# Reading a nanobody interface on a bacterial oxidoreductase

The surface this nanobody covers is mostly helical, mixing charged side chains with small nonpolar patches. It belongs to a bacterial SDR family oxidoreductase. All structures and outcomes here are computed, not measured, so real binding may differ.

Target: MKNNKTALITGCTSGIGKALSVKFAQEGYNLILVARNEDKLKELSNHLSQAFHIKSVFIAYALEKPEAAEYVFRRVQELDLKIAVLVNNAGFNEFGSFIKTSREKEHDMMHLHMFFVTDMMKLFLPSMLDNKQGKILNIGSTGSYISCPYDAVYAATKSYILSVSKGINAELKGTGVTITTLCPGSTKTEFAAKAGMEDTLLFKLFVMSPERVADIAYKALMKRKTAVVAGIYNKILVMSSYILPNRFVDYISKVMLGNQR

Starting nanobody: EVQLVESGGGLVQAGGSLRLSCVASGIFSNLDSAAWYRQPPGNERDWVATIWLDSPTYADSVKGRFTVSRDNAKNTLYLQMNSLEPEDTATYYCWDISEDIWGQGTLVTVSS

Structure prediction before any mutation:
């Protein structure tokens, strides 16, 4: 018996993606690390190989470019690697009043969150289906479920990820391949620029670390769950949005997000 | 901005013990994913130990002698070093893996 499990992880040099890279290495997965910063990729790859005795390679590329998914796919084919797990985590946010946020950044975000993720699934699913084994983890958001003033485009792209993932996952029943969407709420990385609150007890109690999100995501993926909201407080928030009138949810969201400006 | 400050280094006789501390400041650092590295004089940095949440792993050369732990309330990572040998002489660095921040290091010298 040999372990040839390989996980491909995008957006792996920071935040939840970096934490997932460590988690998969700890679980014995060989890694294909994909991000834009080559120096950070090399440093992470070397550490994970050494600390967990796994094989790690990396692909440095700007993933918001239109050809990015094909580029990554071709590089994986050239390495003659089959992947057991695909993690679509690469992303960023352009927070602010809609009339003030950058059109160019919003276009890049839409390319990265929607087109790239869709293309990655399109390109990697055939091999997984032929092997009758595969797991895809897509990183959504609580914004996949609720509207987010000051985050409207971001939340829309994360809603796209959840919706497309559920639809494709339903088509995959009985194939041995699954798609899990993990929807985190606020993380420490999201609050840093907004807060001046980072040392308060309130902030520390309600903000979830990327490592804890990664642990929840891994467990949900291994259990082949369709979608999971990370954290009990975030689950309550999402559930409340279904019970309360939309205009009330929108008002509370506007007050909460606007006050953090 | 996250900053890491190591302390607790010094001169110790072989067979002795030291406890290193790494205090993290700033909103991004919780040390849930962190590592200790060491750089012996004239050599490259060597991995010593990693902690993932509460699960430590250790290099073979330090297993059974070194223990990593974390105090979340103080945002501090510890390295308890027992049964020190002259080969443990190095500058010890703390690495916050998520934030990709290294400390300035603390020197440990083990005399025979």
């Amino acid at each position: 018996m040999k372990n040839n499990k390989t996980a491909l992880i995008t957006g792996c040099t920071s935040g939840i993606g970096k934490a997932l890279s460590v988690k998969f290495a700890q679980e014995g997965y060989n890694l294909i690390l994909v991000a834009r910063n080559e120096d950070k990729l090399k440093e992470l790859s070397n550490h994970l190989s050494q600390a967990f005795h796994i094989k790690s390679v990396f692909i440095a590329y700007a993933l918001e470019k239109p050809e990015a998914a094909e580029y990554v796919f071709r590089r994986v084919q050239e390495l003659d690697l089959k992947i057991a797990v695909l993690v679509n985590n690469a992303g960023f946010n352009e927070f602010g009043s809609f009339i003030k946020t950058s059109r160019e950044k919003e276009h890049d975000m839409m390319h990265l969150h929607m087109f790239f993720v869709t293309d990655m699934m399109k390109l990697f699913l055939p091999s997984m289906l032929d092997n009758k084994q595969g797991k895809i983890l897509n990183i959504g958001s609580t914004g996949s479920y609720i509207s987010c003033p000051y985050d409207a485009v971001y939340a829309a792209t994360k809603s796209y990820i959840l919706s497309v993932s559920k639809g494709i996952n339903a088509e995959l029943k009985g194939t041995g391949v699954t798609i899990t969407t993990l929807c985190p709420g606020s993380t420490k990385t999201e609050f840093a620029a907004k807060a001046g609150m980072e040392d308060t007890l309130l902030f520390k109690l309600f903000v979830m670390s990327p490592e804890r999100v990664a642990d929840i995501a891994y467990k949900a993926l291994m259990k082949r769950k369709t979608a999971v909201v990370a954290g009990i407080y975030n689950k309550i928030l999402v559930m409340s949005s279904y019970i309360l009138p939309n205009r009330f949810v929108d008002y509370i969201s506007k007050v909460m997000l606007g006050n953090q400006r | 901005e996250v900053q890491l400050v190591e302390s607790g280094g010094g001169l110790v006789q072989a067979g002795g013990s030291l406890r290193l501390s790494c205090v993290a400041s700033g909103i991004f650092s919780n040390l849930d994913s962190a590592a200790w590295y060491r750089q012996p004089p004239g050599n490259e940095r060597d991995w010593v130990a990693t902690i993932w949440l509460d699960s430590p792993t250790y290099a073979d050369s330090v297993k059974g002698r070194f223990t990593v732990s974390r105090d979340n309330a103080k945002n501090t990572l510890y390295l308890q070093m027992n049964s020190l040998e002259p080969e443990d002489t190095a500058t010890y660095y703390c690495w916050d893996i998520s934030e990709d921040i290294w400390g300035q290091g603390t020197l440990v010298t083990v005399s025979s």

Numbering is sequential along each chain, without an antibody scheme. Each design modifies the best design so far and is compared with it.

## F28S and W95L

Problem: Binder F28 in CDR1 rests on target K188, T189 and A192, and W95 in CDR3 on target E43 and H47. Do F28S and W95L help or harm?

Solution: They greatly harm predicted binding, leaving no reliable pose. Lost aromatic packing may explain it, though either substitution could be responsible.

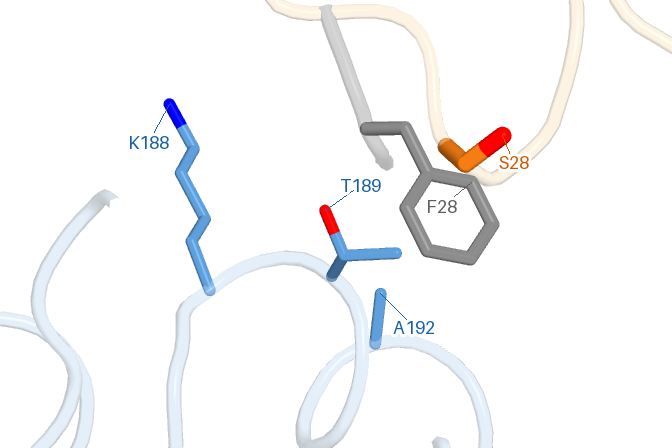
F28S beside target K188, T189 and A192, with the old side chain gray, the new orange and target residues blue. Each close-up shows one of several predicted models, with close polar atoms joined by dashes; the discussion ignores those that don't recur across predictions.

## W52R

Problem: Binder W52 in CDR2 contacts target A19, V22, K23, Q26, E211 and A214, hydrogen-bonding to Q26. Does W52R favor binding?

Solution: It strongly disfavors predicted binding, and placement becomes uncertain. Flexible, charged arginine probably suits this partly nonpolar patch beside target K23 poorly.

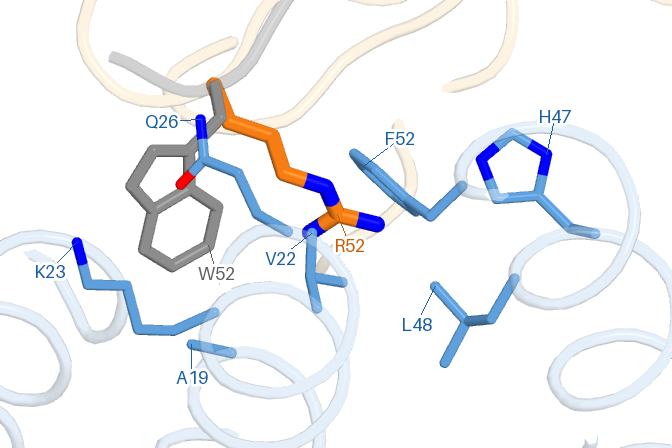
W52R, overlaid on the earlier pose, with target A19, V22, K23 and Q26.

## D32N and S98W

Problem: Binder D32 hydrogen-bonds to target S209, and S98 to target E211. Would a design with D32N and S98W be preferred?

Solution: No, it is predicted to bind far worse, without a dependable pose. Tryptophan may be too bulky, or the aspartate may matter.

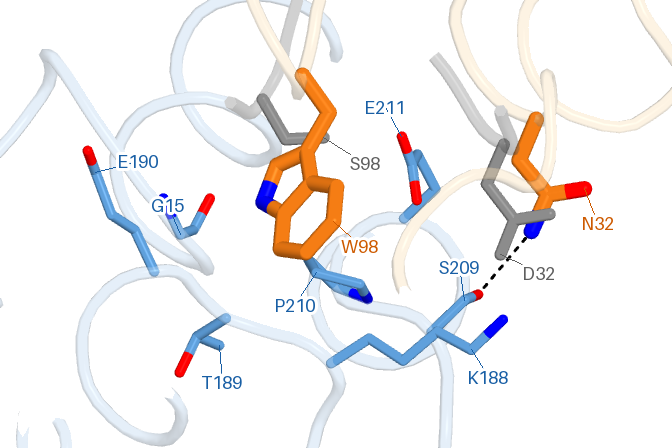
D32N and S98W near target G15, S209, P210 and E211.

## N30I and S98D

Problem: Binder N30 grazes target K188, S209 and E211, while S98 bonds to E211. Are N30I and S98D harmful or helpful?

Solution: Very harmful, by prediction, and no clear pose emerges. Aspartate could repel target E211, although N30I may contribute.

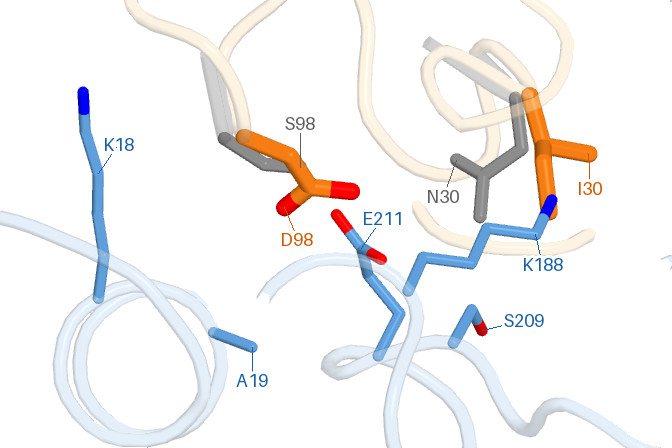
N30I and S98D, overlaid on the earlier pose, with target K18, K188 and E211.

## L31G and W52F

Problem: Binder L31 has no consistent contact, while W52 spans the patch around target V22. Do L31G and W52F weaken binding?

Solution: No, predicted binding strengthens, and both carry forward. Binder F52 keeps most of the packing but loses target A214 and the Q26 hydrogen bond. Binder G31 brushes target E211, and binder S33 gains a hydrogen bond to it. A smaller ring or a more flexible CDR1 may improve the fit.

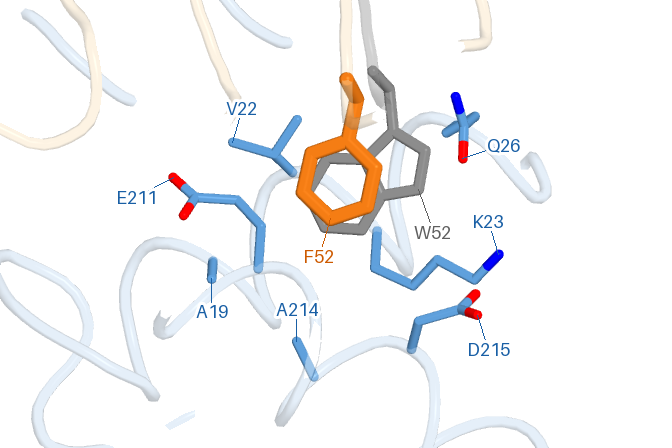
W52F among target A19, V22, K23, Q26 and E211.

## F52Y

Problem: Binder F52 lies against target A19, V22, K23, Q26 and E211. Is F52Y likely to make the binder stickier?

Solution: No, it is predicted to be less sticky. Tyrosine hydrogen-bonds to the backbone of target A19 and E211, but binder S33 loses its E211 bond. Accommodating the hydroxyl probably shifts the fit.

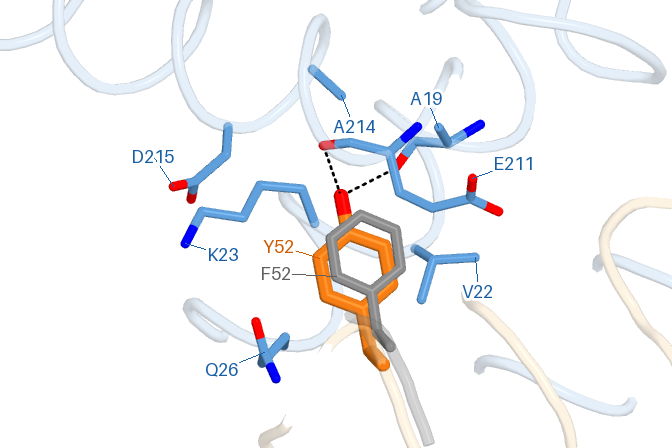
F52Y among target A19, V22, K23 and E211.

## L53N and S98N

Problem: Binder L53 leans on target E211 and D215, and S98 bonds to E211. Do L53N and S98N help or harm?

Solution: They harm predicted binding. Binder N53 hydrogen-bonds to target D215 and the E211 backbone, and N98 to the target G15 backbone, but binder T50 loses target H47. The new bonds may not repay the cost of shedding water from polar groups.

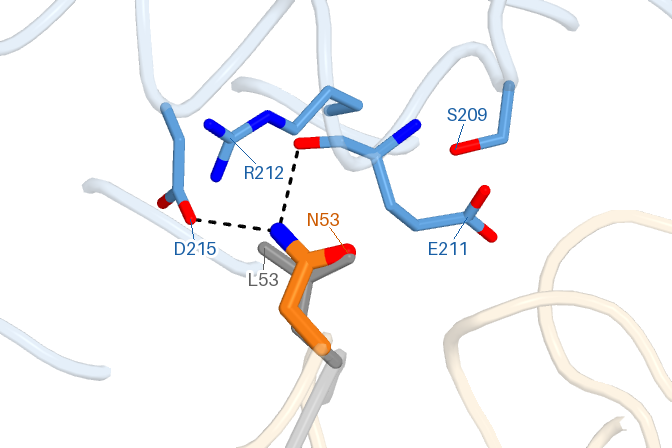
L53N beside target E211, R212 and D215.

## T57M

Problem: Binder T57 in CDR2 touches the target's F52. Does T57M favor binding?

Solution: It disfavors binding in the model. Methionine keeps that contact, while the binder's own F52 loses target Q26. The longer side chain may nudge CDR2 aside.

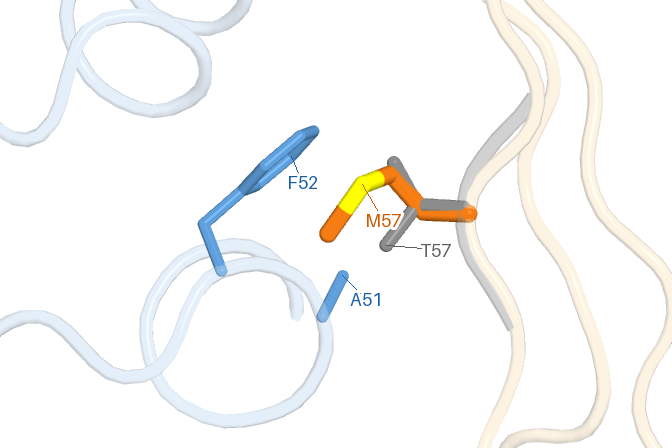
T57M beside target A51 and F52.

## D32R and T57P

Problem: Binder D32 bonds to target S209 and, through its backbone, to the like-charged E211. Binder T57 touches target F52. Would D32R with T57P be preferred?

Solution: No, the best design so far is predicted to bind far better. Proline keeps its contact, but arginine only skims target E211 and loses both hydrogen bonds. Those bonds may outweigh charge matching, though proline could also strain CDR2.

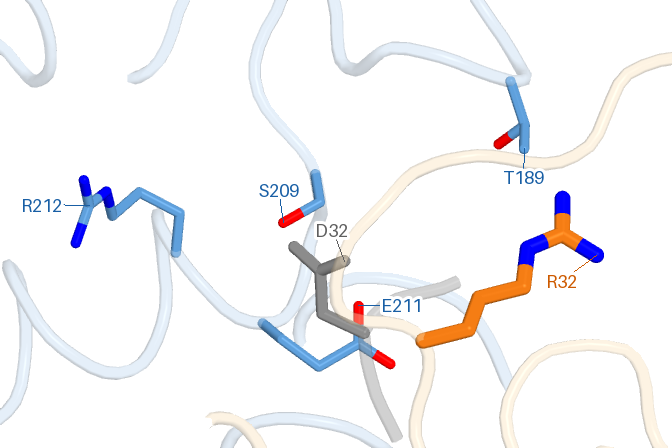
D32R near target S209, E211 and R212.

## I97L

Problem: Binder I97 touches target H47 and bonds through its backbone to target K18. Is I97L harmful or helpful?

Solution: Neither, as predicted binding is roughly unchanged, and isoleucine stays. Leucine loses H47 but keeps the backbone bond, which probably matters more.

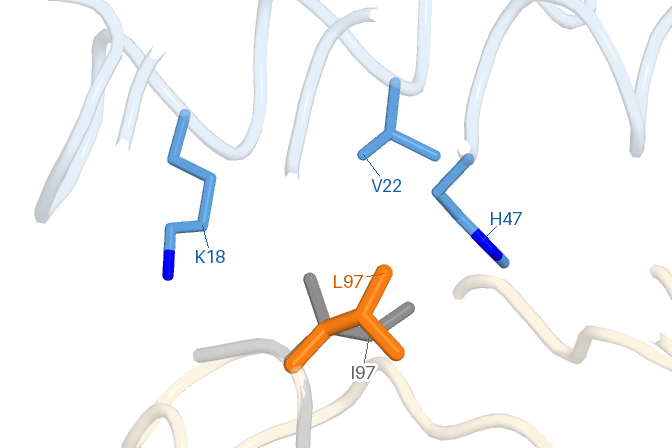
I97L near target K18, V22 and H47.

## D32R and T50L

Problem: Binder D32 holds target S209 and E211, and T50 hydrogen-bonds to target H47. Do D32R and T50L weaken binding?

Solution: Yes, predicted binding is much weaker. Binder R32 ends up near the positive target K188, and L50 trades target H47 for V22 and F52. Both D32R designs fare badly, suggesting that aspartate matters, but neither isolates it.

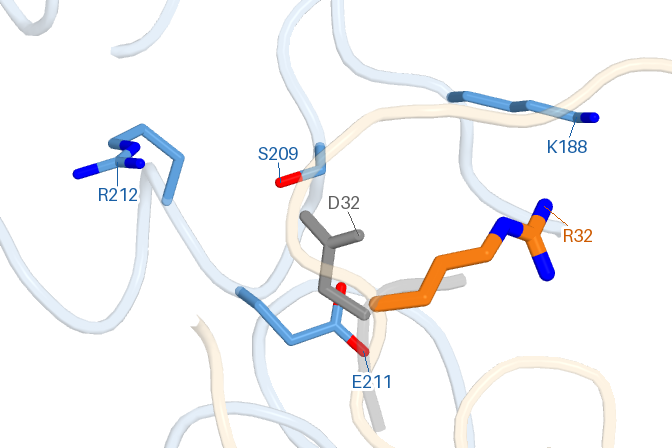
D32R near target K188, S209 and E211.

## F52I and D100Y

Problem: Binder F52 covers the patch around target V22, and D100 sits near the like-charged target E43. Are F52I and D100Y likely to make the binder stickier?

Solution: No, it is predicted to be far less sticky, with no trustworthy pose. Isoleucine may not replace a flat ring, though D100Y could share the blame.

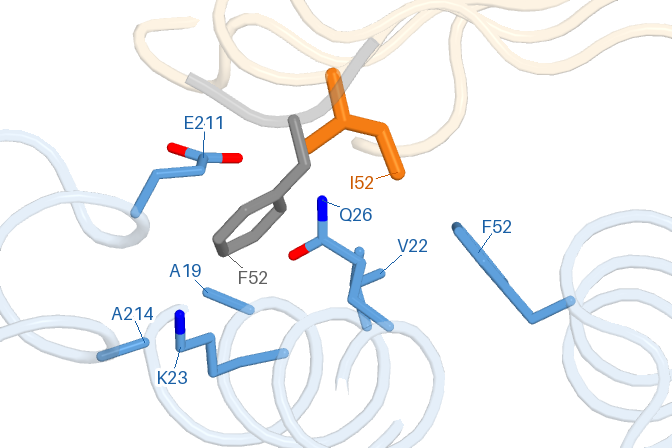
F52I among target A19, V22, K23 and Q26.

## S33H

Problem: Binder S33 touches and hydrogen-bonds to target E211. Does S33H help or harm?

Solution: It greatly harms predicted binding. Histidine reaches target V22 but loses the bond, and binder F52 loses target A19 and Q26. The larger side chain probably crowds binder F52.

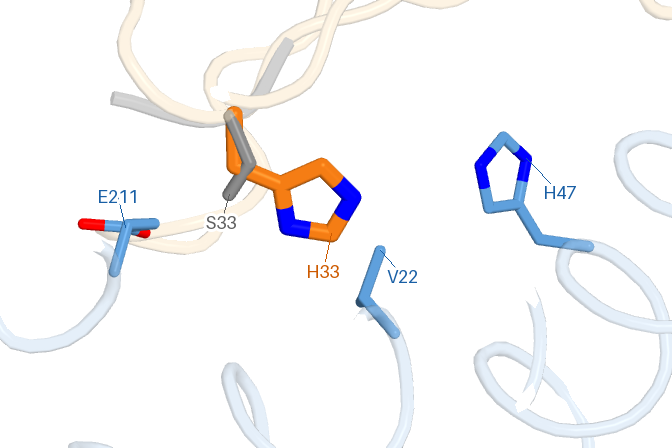
S33H near target V22, H47 and E211.

## F28Y and L53Y

Problem: Binder F28 now has no consistent contact, while L53 rests on target E211 and D215. Do F28Y and L53Y favor binding?

Solution: They strongly disfavor predicted binding. Binder Y28 finds no steady partner, Y53 only grazes target R212, and binder S33 loses its E211 bond. The ring at 53 may fit poorly, although its effect is not isolated.

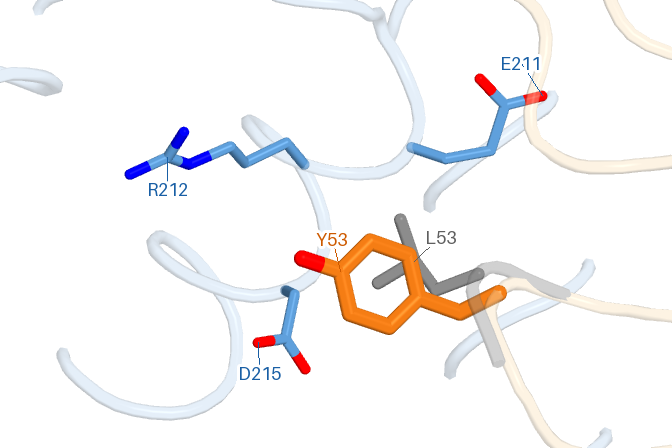
L53Y near target E211, R212 and D215.

## L53E and I97L

Problem: Binder L53 contacts target E211 and D215, and I97 contacts target K18 and H47. Would L53E with I97L be preferred?

Solution: No, it is predicted to bind far worse, and its pose is uncertain. Since I97L alone is neutral, L53E is the likely cause, probably through repulsion from the two target acids.

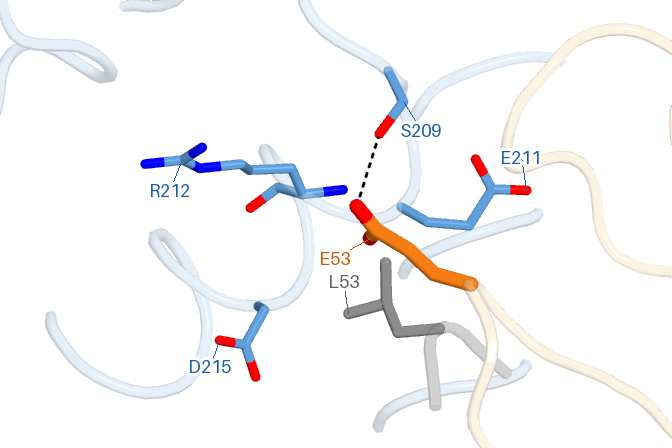
L53E near target E211, R212 and D215.

## S98I

Problem: Binder S98 hydrogen-bonds to target E211. Is S98I harmful or helpful?

Solution: Helpful, by prediction, and it carries forward. Isoleucine nestles against target K18, A19, P210 and E211. This nonpolar packing seems to outweigh losing the bond, along with binder F52's contact with target Q26 and binder I97's with target H47.

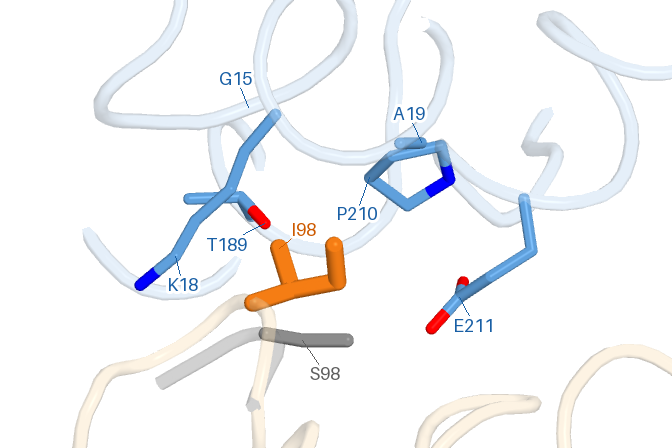
S98I among target K18, A19, P210 and E211.

## F28G and S55K

Problem: Binder F28 now touches target K188, F191 and A192, and S55 in CDR2 hydrogen-bonds to target Q26. Do F28G and S55K weaken binding?

Solution: No, predicted binding strengthens, and both are kept. Binder G28 makes no steady contact, K55 lies against target Q26, and binder F52 gains a backbone bond to Q26. CDR2 may sit better or CDR1 may relax. Either way, the ring at 28 appears dispensable here.

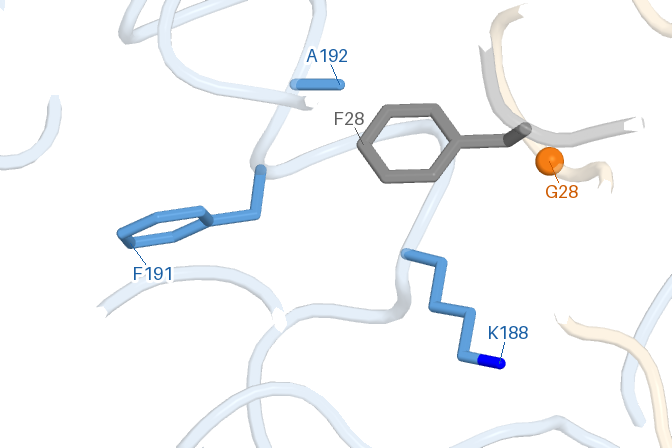
F28G near target K188, F191 and A192.

## What this target wants

The best design overall carries F28G, L31G, W52F, S55K and S98I. It has a confidently modelled interface and is predicted to bind far better than the start.

Final nanobody: EVQLVESGGGLVQAGGSLRLSCVASGIGSNGDSAAWYRQPPGNERDWVATIFLDKPTYADSVKGRFTVSRDNAKNTLYLQMNSLEPEDTATYYCWDIIEDIWGQGTLVTVSS

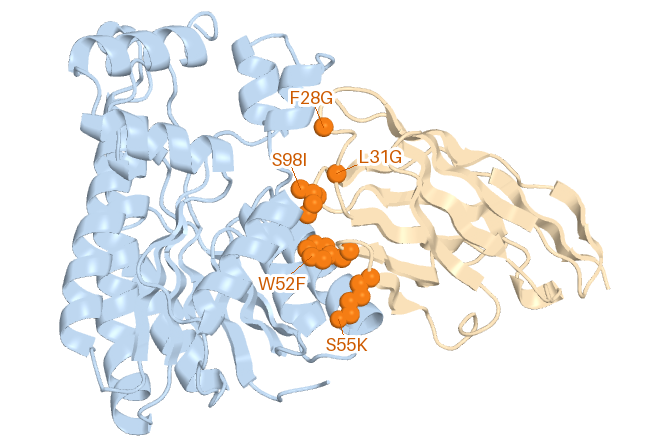
The final complex, with the target pale blue, the binder pale orange and substituted side chains as orange spheres.

The predictions favor an interface centered on target E211. Binder D32 and a small S33 supply hydrogen bonds there, with D32 also holding target S209. Around them, binder 52 suits phenylalanine against target A19, V22 and K23, binder 53 suits leucine against target D215, and binder 98 suits isoleucine against target A19 and P210. Binder Y37, T50 and W95 engage target H47, while the backbone at 97 holds target K18 with either isoleucine or leucine.

The predictions disfavor arginine or tyrosine at binder 52, histidine at 33 and methionine at 57. Less certainly, they argue against arginine at 32 and acids at 53 or 98. Extra hydrogen bonds offer no predicted benefit in these designs when they displace existing contacts.